# A minibinder against a type I restriction-modification specificity protein

The target was a Mycoplasmatota protein containing a type I restriction-modification DNA specificity domain, the kind of domain that selects the DNA sequence such an enzyme recognizes.

Target sequence: MNSKNIEDNFIIDGGGFVSKQEIKNNPGQYPVYSSQTSNNGKMGSINYYKYDGEFITWTTRGALAGSIFYRNEKFSVSNAGLLQAKDNQLSDVKFYYYVLKNSNLRTIMTIGSIPQFTVQMIKNINCIIPDNKEEQEQISNF

The site lay mostly in the C-terminal part of this sequence, where a strand (I125 to I129) adjoined helices bearing F95, Y98, V99, I108 and Q138.

Starting binder, 66 residues: MEEKMEKVLKELQSKENVTVDDVKEILKKHKIKPSSYVFVSYQEEDENGKKKNKVLNSFFYFTRNQ

Computed backbone of the complex, before any changes:
């Protein structure tokens, strides 16, 4: 089976909370990303960070839930989800960013009055990519 | 190419549960190399708790290594 489940290749983390008051009290250079889509998802900048490196973030609630962003920096989140490759040399984060961004993810959010894209929903996404073994087997069977 | 891709996507989306064999058969039918095509599916459960995979989208993929 050549299905690539998101959970098999990525560490999935959901959220955290950083208030506007905390940003006001602790101003600095590190972005805080939220479930907004305006300003590339940035709600402010704070003097500390929780994450450092290559991530995909997604908006977990609101009218534009399921929006996908690529991050490669020091940052924190407030009510946003995160994906980090378990092995950067085996999983290309930019490839999965492109795939997820273009996958019509909003079509699975047909539930309720408040749109949400939960950790459980992200865990249920699979990318089906034929591997080299299947390509080789097709050639040998001619 | 866009017409062929749309036909493949519609054919896969007509299936209540998509398997790897379904993908292989449809790609072969339309003469598409498996290494150039990516599917994104979403797993859901039916009323009996049985897991089903529905295709959300598909597109061509070409490696940047050559």
């Amino acid at each position: 089976m050549n299905s690539k489940n998101i959970e098999d290749n990525f560490i999935i983390d959901g959220g955290g909370f950083v208030s506007k008051q905390e940003i006001k009290n602790n101003p600095g250079q590190y972005p805080v990303y939220s479930s907004q889509t305006s300003n590339n998802g940035k709600m402010g900048s704070i003097n500390y960070y929780k994450y450092d490196g290559e991530f995909i973030t997604w908006t977990t609630r609101g009218a534009l839930a399921g929006s996908i962003f690529y991050r490669n920096e020091k940052f924190s989140v407030s009510n946003a989800g995160l994906l980090q490759a378990k092995d950067n040399q085996l999983s290309d984060v930019k490839f999965y960013y492109y795939v997820l961004k273009n996958s019509n993810l909003r079509t699975i959010m047909t539930i309720g009055s408040i749109p949400q894209f939960t950790v459980q929903m992200i865990k249920n996404i699979n990318c089906i990519i034929p591997d080299n073994k299947e390509e080789q087997e097709q050639i040998s069977n001619f | 190419m866009e017409e062929k891709m749309e036909k493949v996507l519609k054919e896969l989306q007509s299936k209540e549960n998509v398997t790897v064999d379904d993908v292989k058969e449809i790609l072969k039918k339309h003469k598409i190399k498996p290494s150039s095509y990516v599917f994104v599916s979403y797993q859901e459960e039916d009323e009996n708790g049985k897991k089903k995979n529905k295709v959300l989208n598909s597109f061509f993929y070409f490696t940047r290594n050559q």

All structures and effects on binding were computed, not measured. Each mutant was compared with the baseline, the best design up to that point. Edited residues always belong to the binder.

## Y42E and E45I

Two edits in the binder's first strand replaced an aromatic ring with an acid and an acid with a hydrocarbon. The starting design had no reliable placement on the target, so neither old residue had known partners. The pair was predicted to be neutral, and the placement remained uncertain.

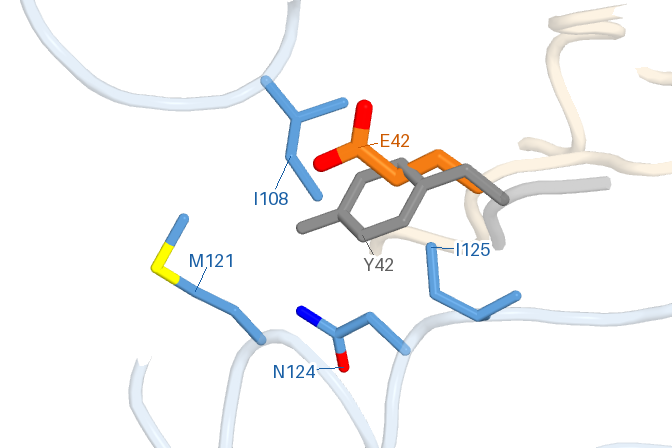
Y42E near target I108, M121, N124 and I125, with the old side chain gray, the new one orange and target residues blue. In every panel, a dashed line is a polar contact in that particular model; the description keeps to bonds found in a majority of the models.

## Q43V and N53K

Q43V put a β-branched residue in the first strand, and N53K added positive charge to the second. Neither amide had assignable contacts. Affinity was expected to stay about the same, and no dependable binding mode emerged.

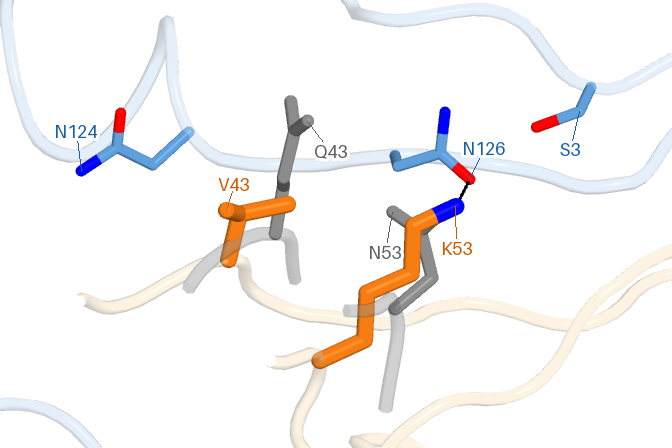
Q43V and N53K with target S3, N124 and N126.

## V20P and Y42K

This mutant placed proline in the second helix and lysine in the first strand, again at positions without known partners. It was predicted to be harmful. Proline can strain a helix, but without a trustworthy complex neither edit could be singled out.

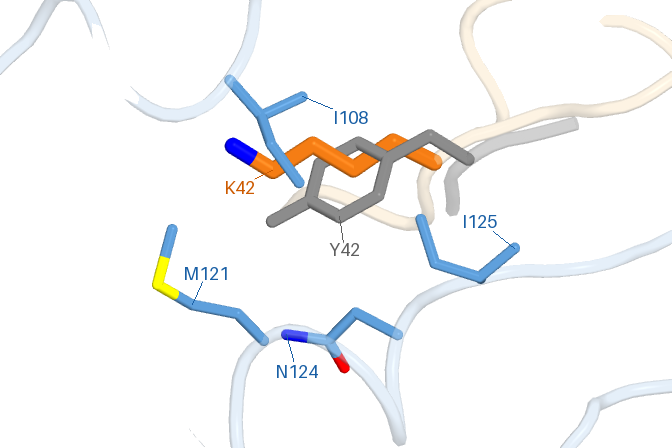
Y42K with target I108, M121, N124 and I125.

## N57S

N57, a second-strand residue with no established contacts, was shortened to serine. The edit was predicted to be harmless. S57 touched and hydrogen-bonded to target S103, but this brought no advantage, and the baseline stood.

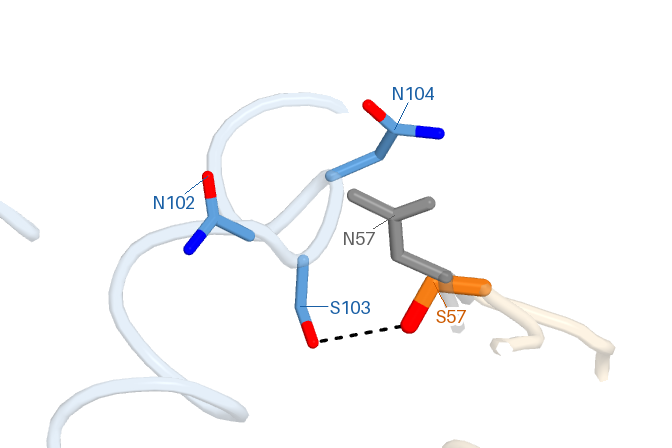
N57S with target N102, S103 and N104.

## Y61M

Loop residue Y61, its partners also undefined, became a flexible methionine. The predicted effect was neutral, and the binder still found no convincing position.

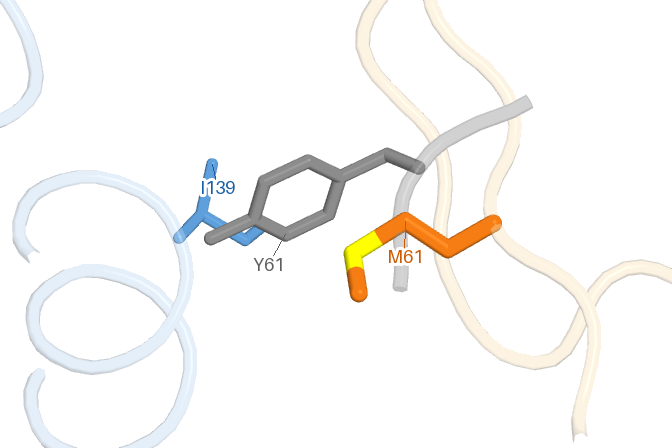
Y61M near target I139, with the old binder laid onto the new pose.

## Y42R

Arginine alone replaced Y42 in the still unplaced first strand. This was expected to reduce affinity. No contacts were available to explain it, although the lysine mutant had also suffered, hinting that positive charge suited this position poorly.

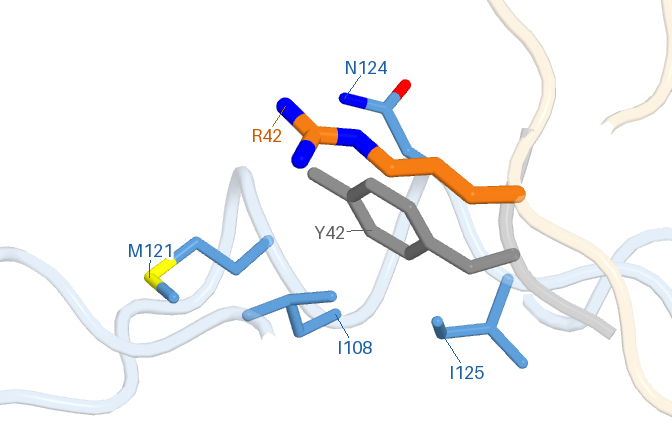
Y42R with target I108, M121, N124 and I125.

## S41T

S41T added a methyl group to a first-strand serine of unknown contacts. It was expected to enhance affinity greatly and became the baseline. The binder now had a defined position, with the backbone of T41 hydrogen-bonded to that of target N126. Because β-branched residues favor extended conformations, threonine probably readied the strand to pair with the target's.

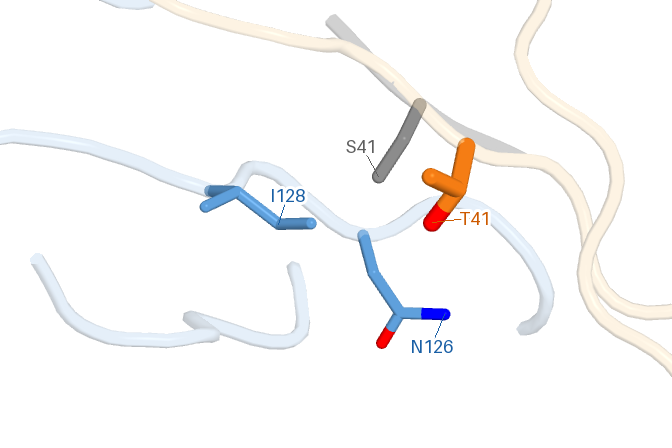
S41T with target N126 and I128.

## N57Q and Y61W

Both edits enlarged a side chain. N57 had bonded to the backbone of target N102 and touched S103, while Y61 had rested against I139. Together they were predicted to be neutral. Q57 kept the S103 contact but lost the bond, and W61 reached Y98 and F142 as well as I139. A gain may have offset a loss, and neither edit was retained.

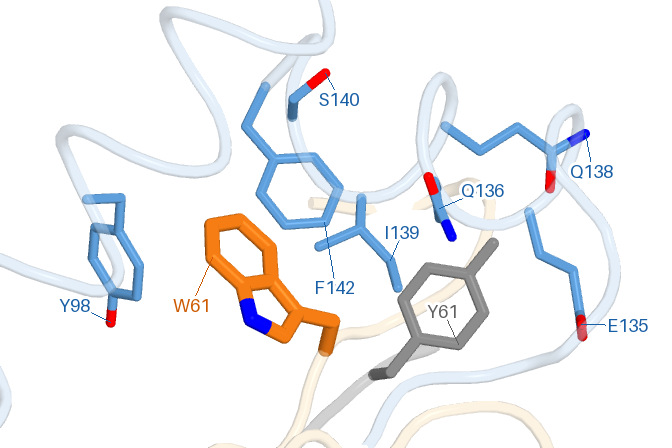
Y61W with target Y98, E135, Q138, I139, F142 and their neighbors.

## L56F and Y61F

Phenylalanine replaced both L56, which had grazed the target between S103 and I108, and Y61, which had lain against I139. The combination was predicted to be deleterious. F56 pressed against target S103, L105 and I108, F61 moved to F95, and binder N57 gained a bond to the S103 backbone. These contacts did not explain the decline.

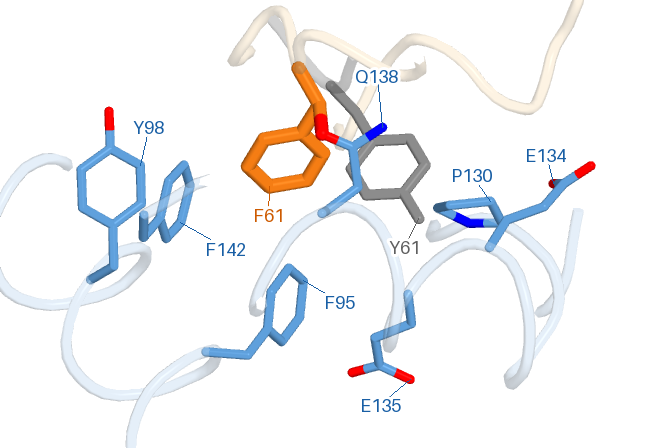
Y61F with target F95, Y98, P130, E134, E135, Q138 and F142.

## S36N and N65Y

These edits changed two loop residues, neither of which had consistently touched the target. The mutant was predicted to be helpful and became the baseline. N36 only brushed target E135, and Y65 made no lasting contact. Elsewhere, T41 gained a further bond to the N126 backbone and a contact with I128, and L56 settled against S103, while F39 left M1. The benefit was perhaps indirect and could not be assigned to either edit.

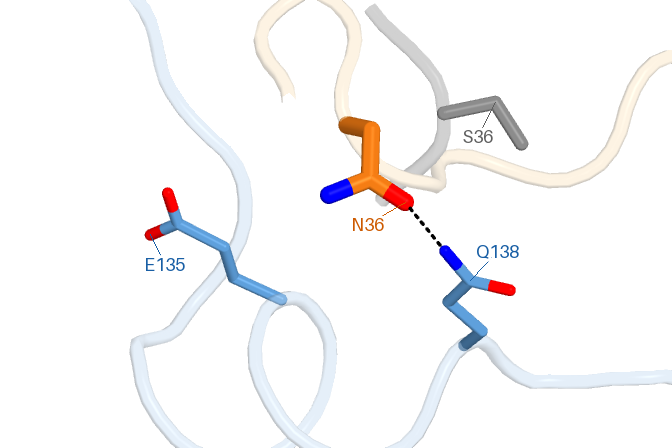
S36N with target E135 and Q138.

## K33D and N57S

K33D reversed the charge of a loop residue that had skimmed target I139. N57S shortened a side chain that had bonded to the N102 backbone and touched N104. Little change in affinity was expected. D33 had no steady partner, S57 bonded to S103, and the binder shifted, gaining contacts with M1 and I139 while loosening others at I128 and V99. The exchange appeared roughly even, and the baseline was kept.

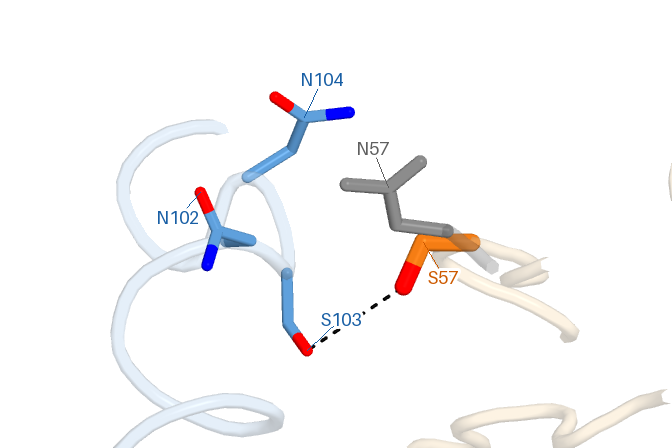
N57S with target N102, S103 and N104.

## N57E

Glutamate replaced N57, the partner of the target's N102 backbone and N104. The edit was predicted to be harmful. E57 touched S103 without a hydrogen bond, and the binder moved, with V40 leaving V99 and L56 leaving S103. Since serine and glutamine had been tolerated, the latter alongside another edit, the likeliest cause was negative charge near backbone carbonyls.

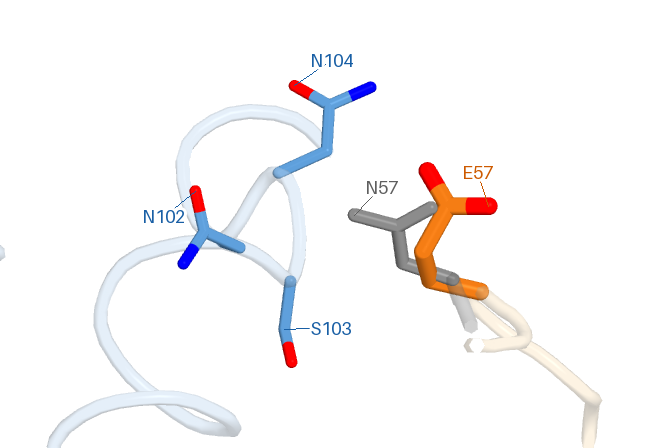
N57E with target N102, S103 and N104.

## S35A and F59I

S35A removed a hydroxyl from a loop residue with no stable partner. F59I replaced a second-strand ring that had lain against target Y98, V99 and N102. The pair was predicted to be beneficial and was carried forward.

A35 now touched Q138, and I59 kept the ring's partners. Binder V38 reached V99, F39 returned to M1, and the F60 backbone bonded to Y98. Meanwhile V23 left I128, V40 left V99, and T41 lost its extra bond to N126. The smaller isoleucine may have let the binder seat better against the helix, although alanine could equally have contributed.

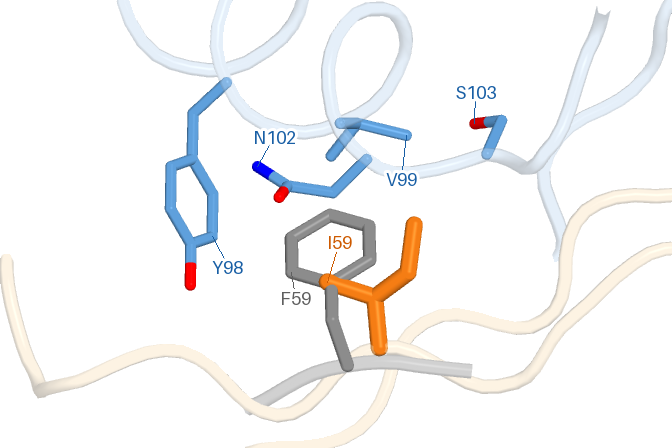
F59I with target Y98, V99, N102 and S103.

## F39V and Y42E

This mutant removed two rings from the first strand. F39 had touched target M1 and shared backbone hydrogen bonding with I128, while Y42 had covered I108, M121, N124 and I125. Affinity was expected to fall sharply. V39 preserved the backbone pairing but lost M1, and E42 retained only I108. Binder contacts with I129, Y98 and F95 also lapsed. Strand pairing was apparently insufficient without the side-chain packing around it.

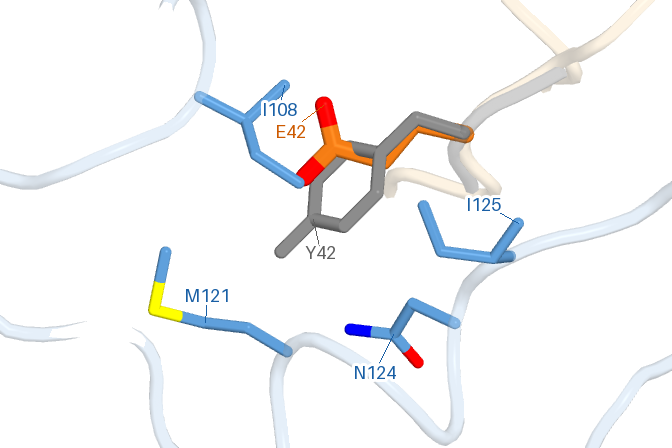
Y42E with target I108, M121, N124 and I125.

## Y42E and T63D

Acids replaced Y42, on its patch around target I108 and M121, and loop residue T63, which had touched Q138 and bonded to its backbone. The mutant was predicted to be strongly deleterious. E42 reached only I108 and I125, and D63 disengaged. Y42E was never tested alone, but both large losses were consistent with a charge fitting poorly on a mostly nonpolar surface. Its earlier neutral showing had come before the binder had a defined interface to lose.

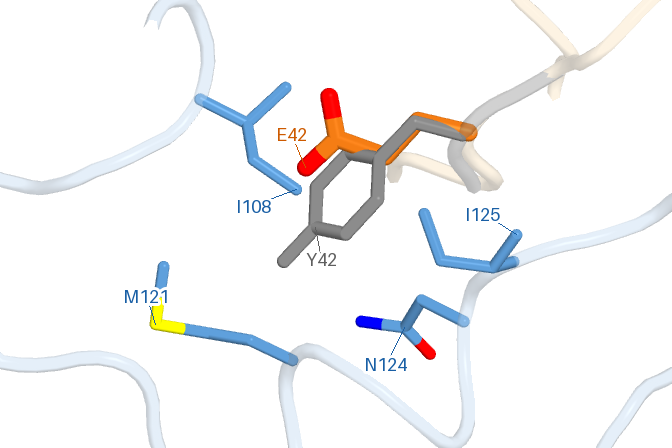
Y42E with target I108, M121, N124 and I125.

## N57S

In this baseline, N57 bonded to the target's N102 backbone and touched S103. Substituting serine was predicted to be neutral and was not adopted. S57 bonded to the S103 backbone instead, suggesting that either small polar side chain could serve.

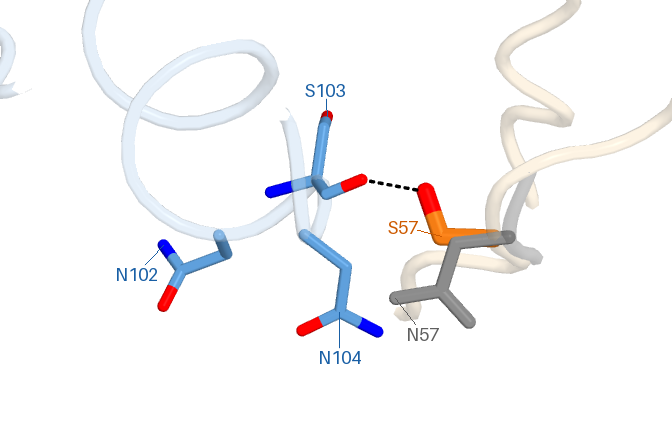
N57S with target N102, S103 and N104.

## V38R

Arginine replaced V38, a first-strand residue nestled among target F95, V99 and I129. The edit was expected to reduce affinity severely. R38 formed a salt bridge with E135 and touched F95, I129 and P130, but lost V99. The ion pair probably could not repay the cost of putting a long, charged side chain in a hydrophobic recess.

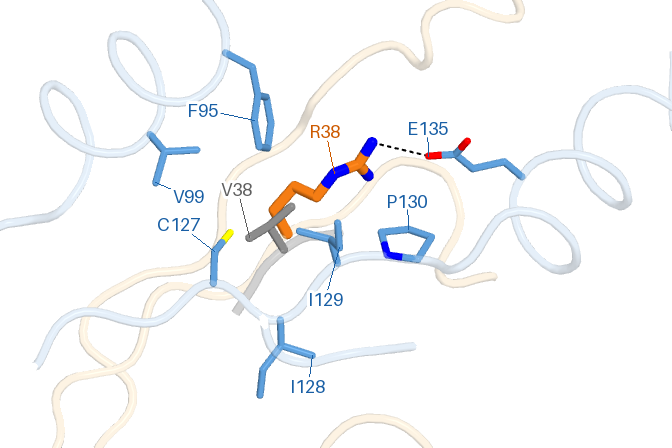
V38R with target F95, V99, C127 to P130, and E135.

## F39P

Proline replaced F39, which had rested on target M1 and paired with the I128 backbone. This was predicted to be very harmful. P39 touched I128 and kept a backbone bond to it, but lost M1, while F60 released Y98 and Y61 released F95. The valine mutant had shown these same losses, suggesting that the large ring helped seat the binder. Proline's missing amide hydrogen may have further weakened the strand.

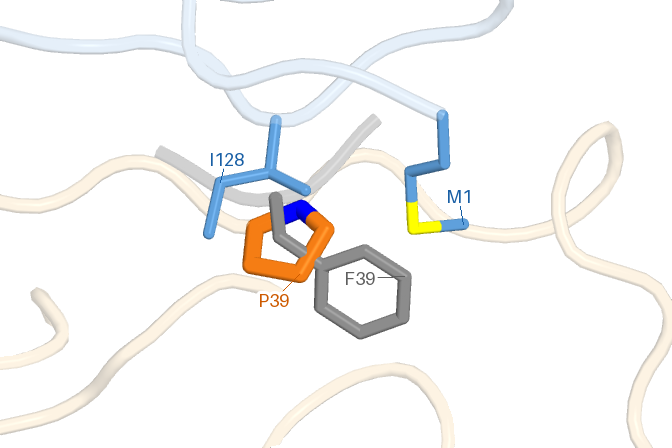
F39P with target M1 and I128.

## K50E and R64L

K50E reversed a charge in the second strand, and R64L made a loop residue nonpolar. Neither original had held a steady contact. The mutant was predicted to be deleterious. E50 stayed off the target, whereas L64 met F95 and Y98. That added packing did not account for the loss, and the responsible edit remained unknown.

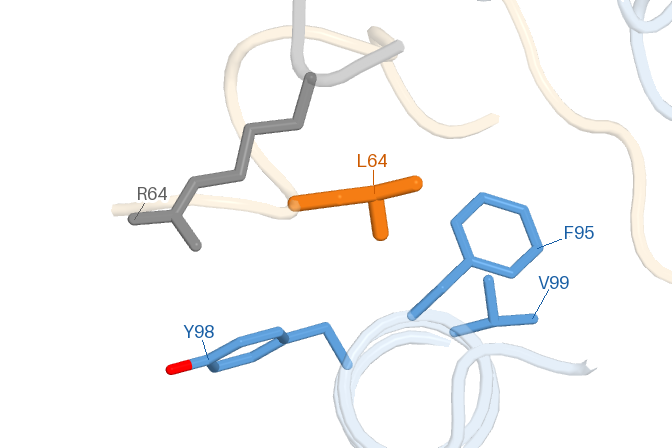
R64L near target F95, Y98 and V99, with the old binder laid onto the new pose.

## The best design

The best design carried S35A, S36N, S41T, F59I and N65Y. It was predicted to bind far better than the start, with a confidently modelled interface.

Final sequence: MEEKMEKVLKELQSKENVTVDDVKEILKKHKIKPANYVFVTYQEEDENGKKKNKVLNSIFYFTRYQ

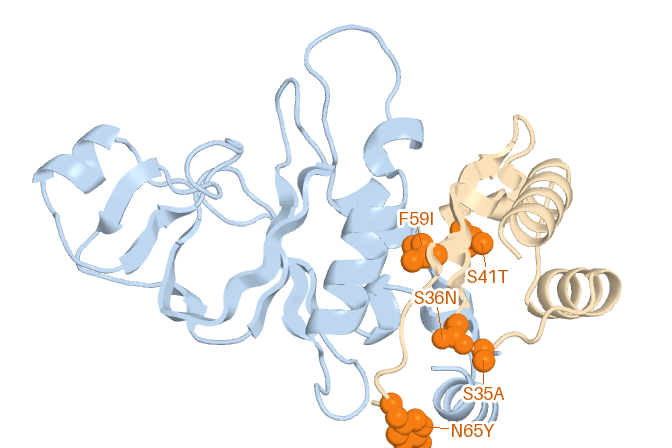
The whole final complex, with the target pale blue, the binder pale orange and side chains that differ from the start as orange spheres.

## What this target wants from a binder

The predictions favored a binder strand whose backbone at positions 39, 41 and 43 paired with target I128, N126 and N124, with β-branched threonine at 41. Around it they favored a compact hydrophobe at 38 for F95, V99 and I129, and aromatic rings at 39 for M1 and at 42 for the I108, M121 and I125 patch. The binder's second helix also covered M1.

On the second strand, the preferred design had a neutral polar residue at 57 beside target N102 and S103, and isoleucine at 59 against Y98 and V99. In the loops, N36 and T63 hydrogen-bonded to Q138, and Y61 to E135.

The predictions argued against charge at 38 or 42, glutamate at 57 and proline at 39. Extra contacts, even a salt bridge, did not by themselves improve predicted affinity.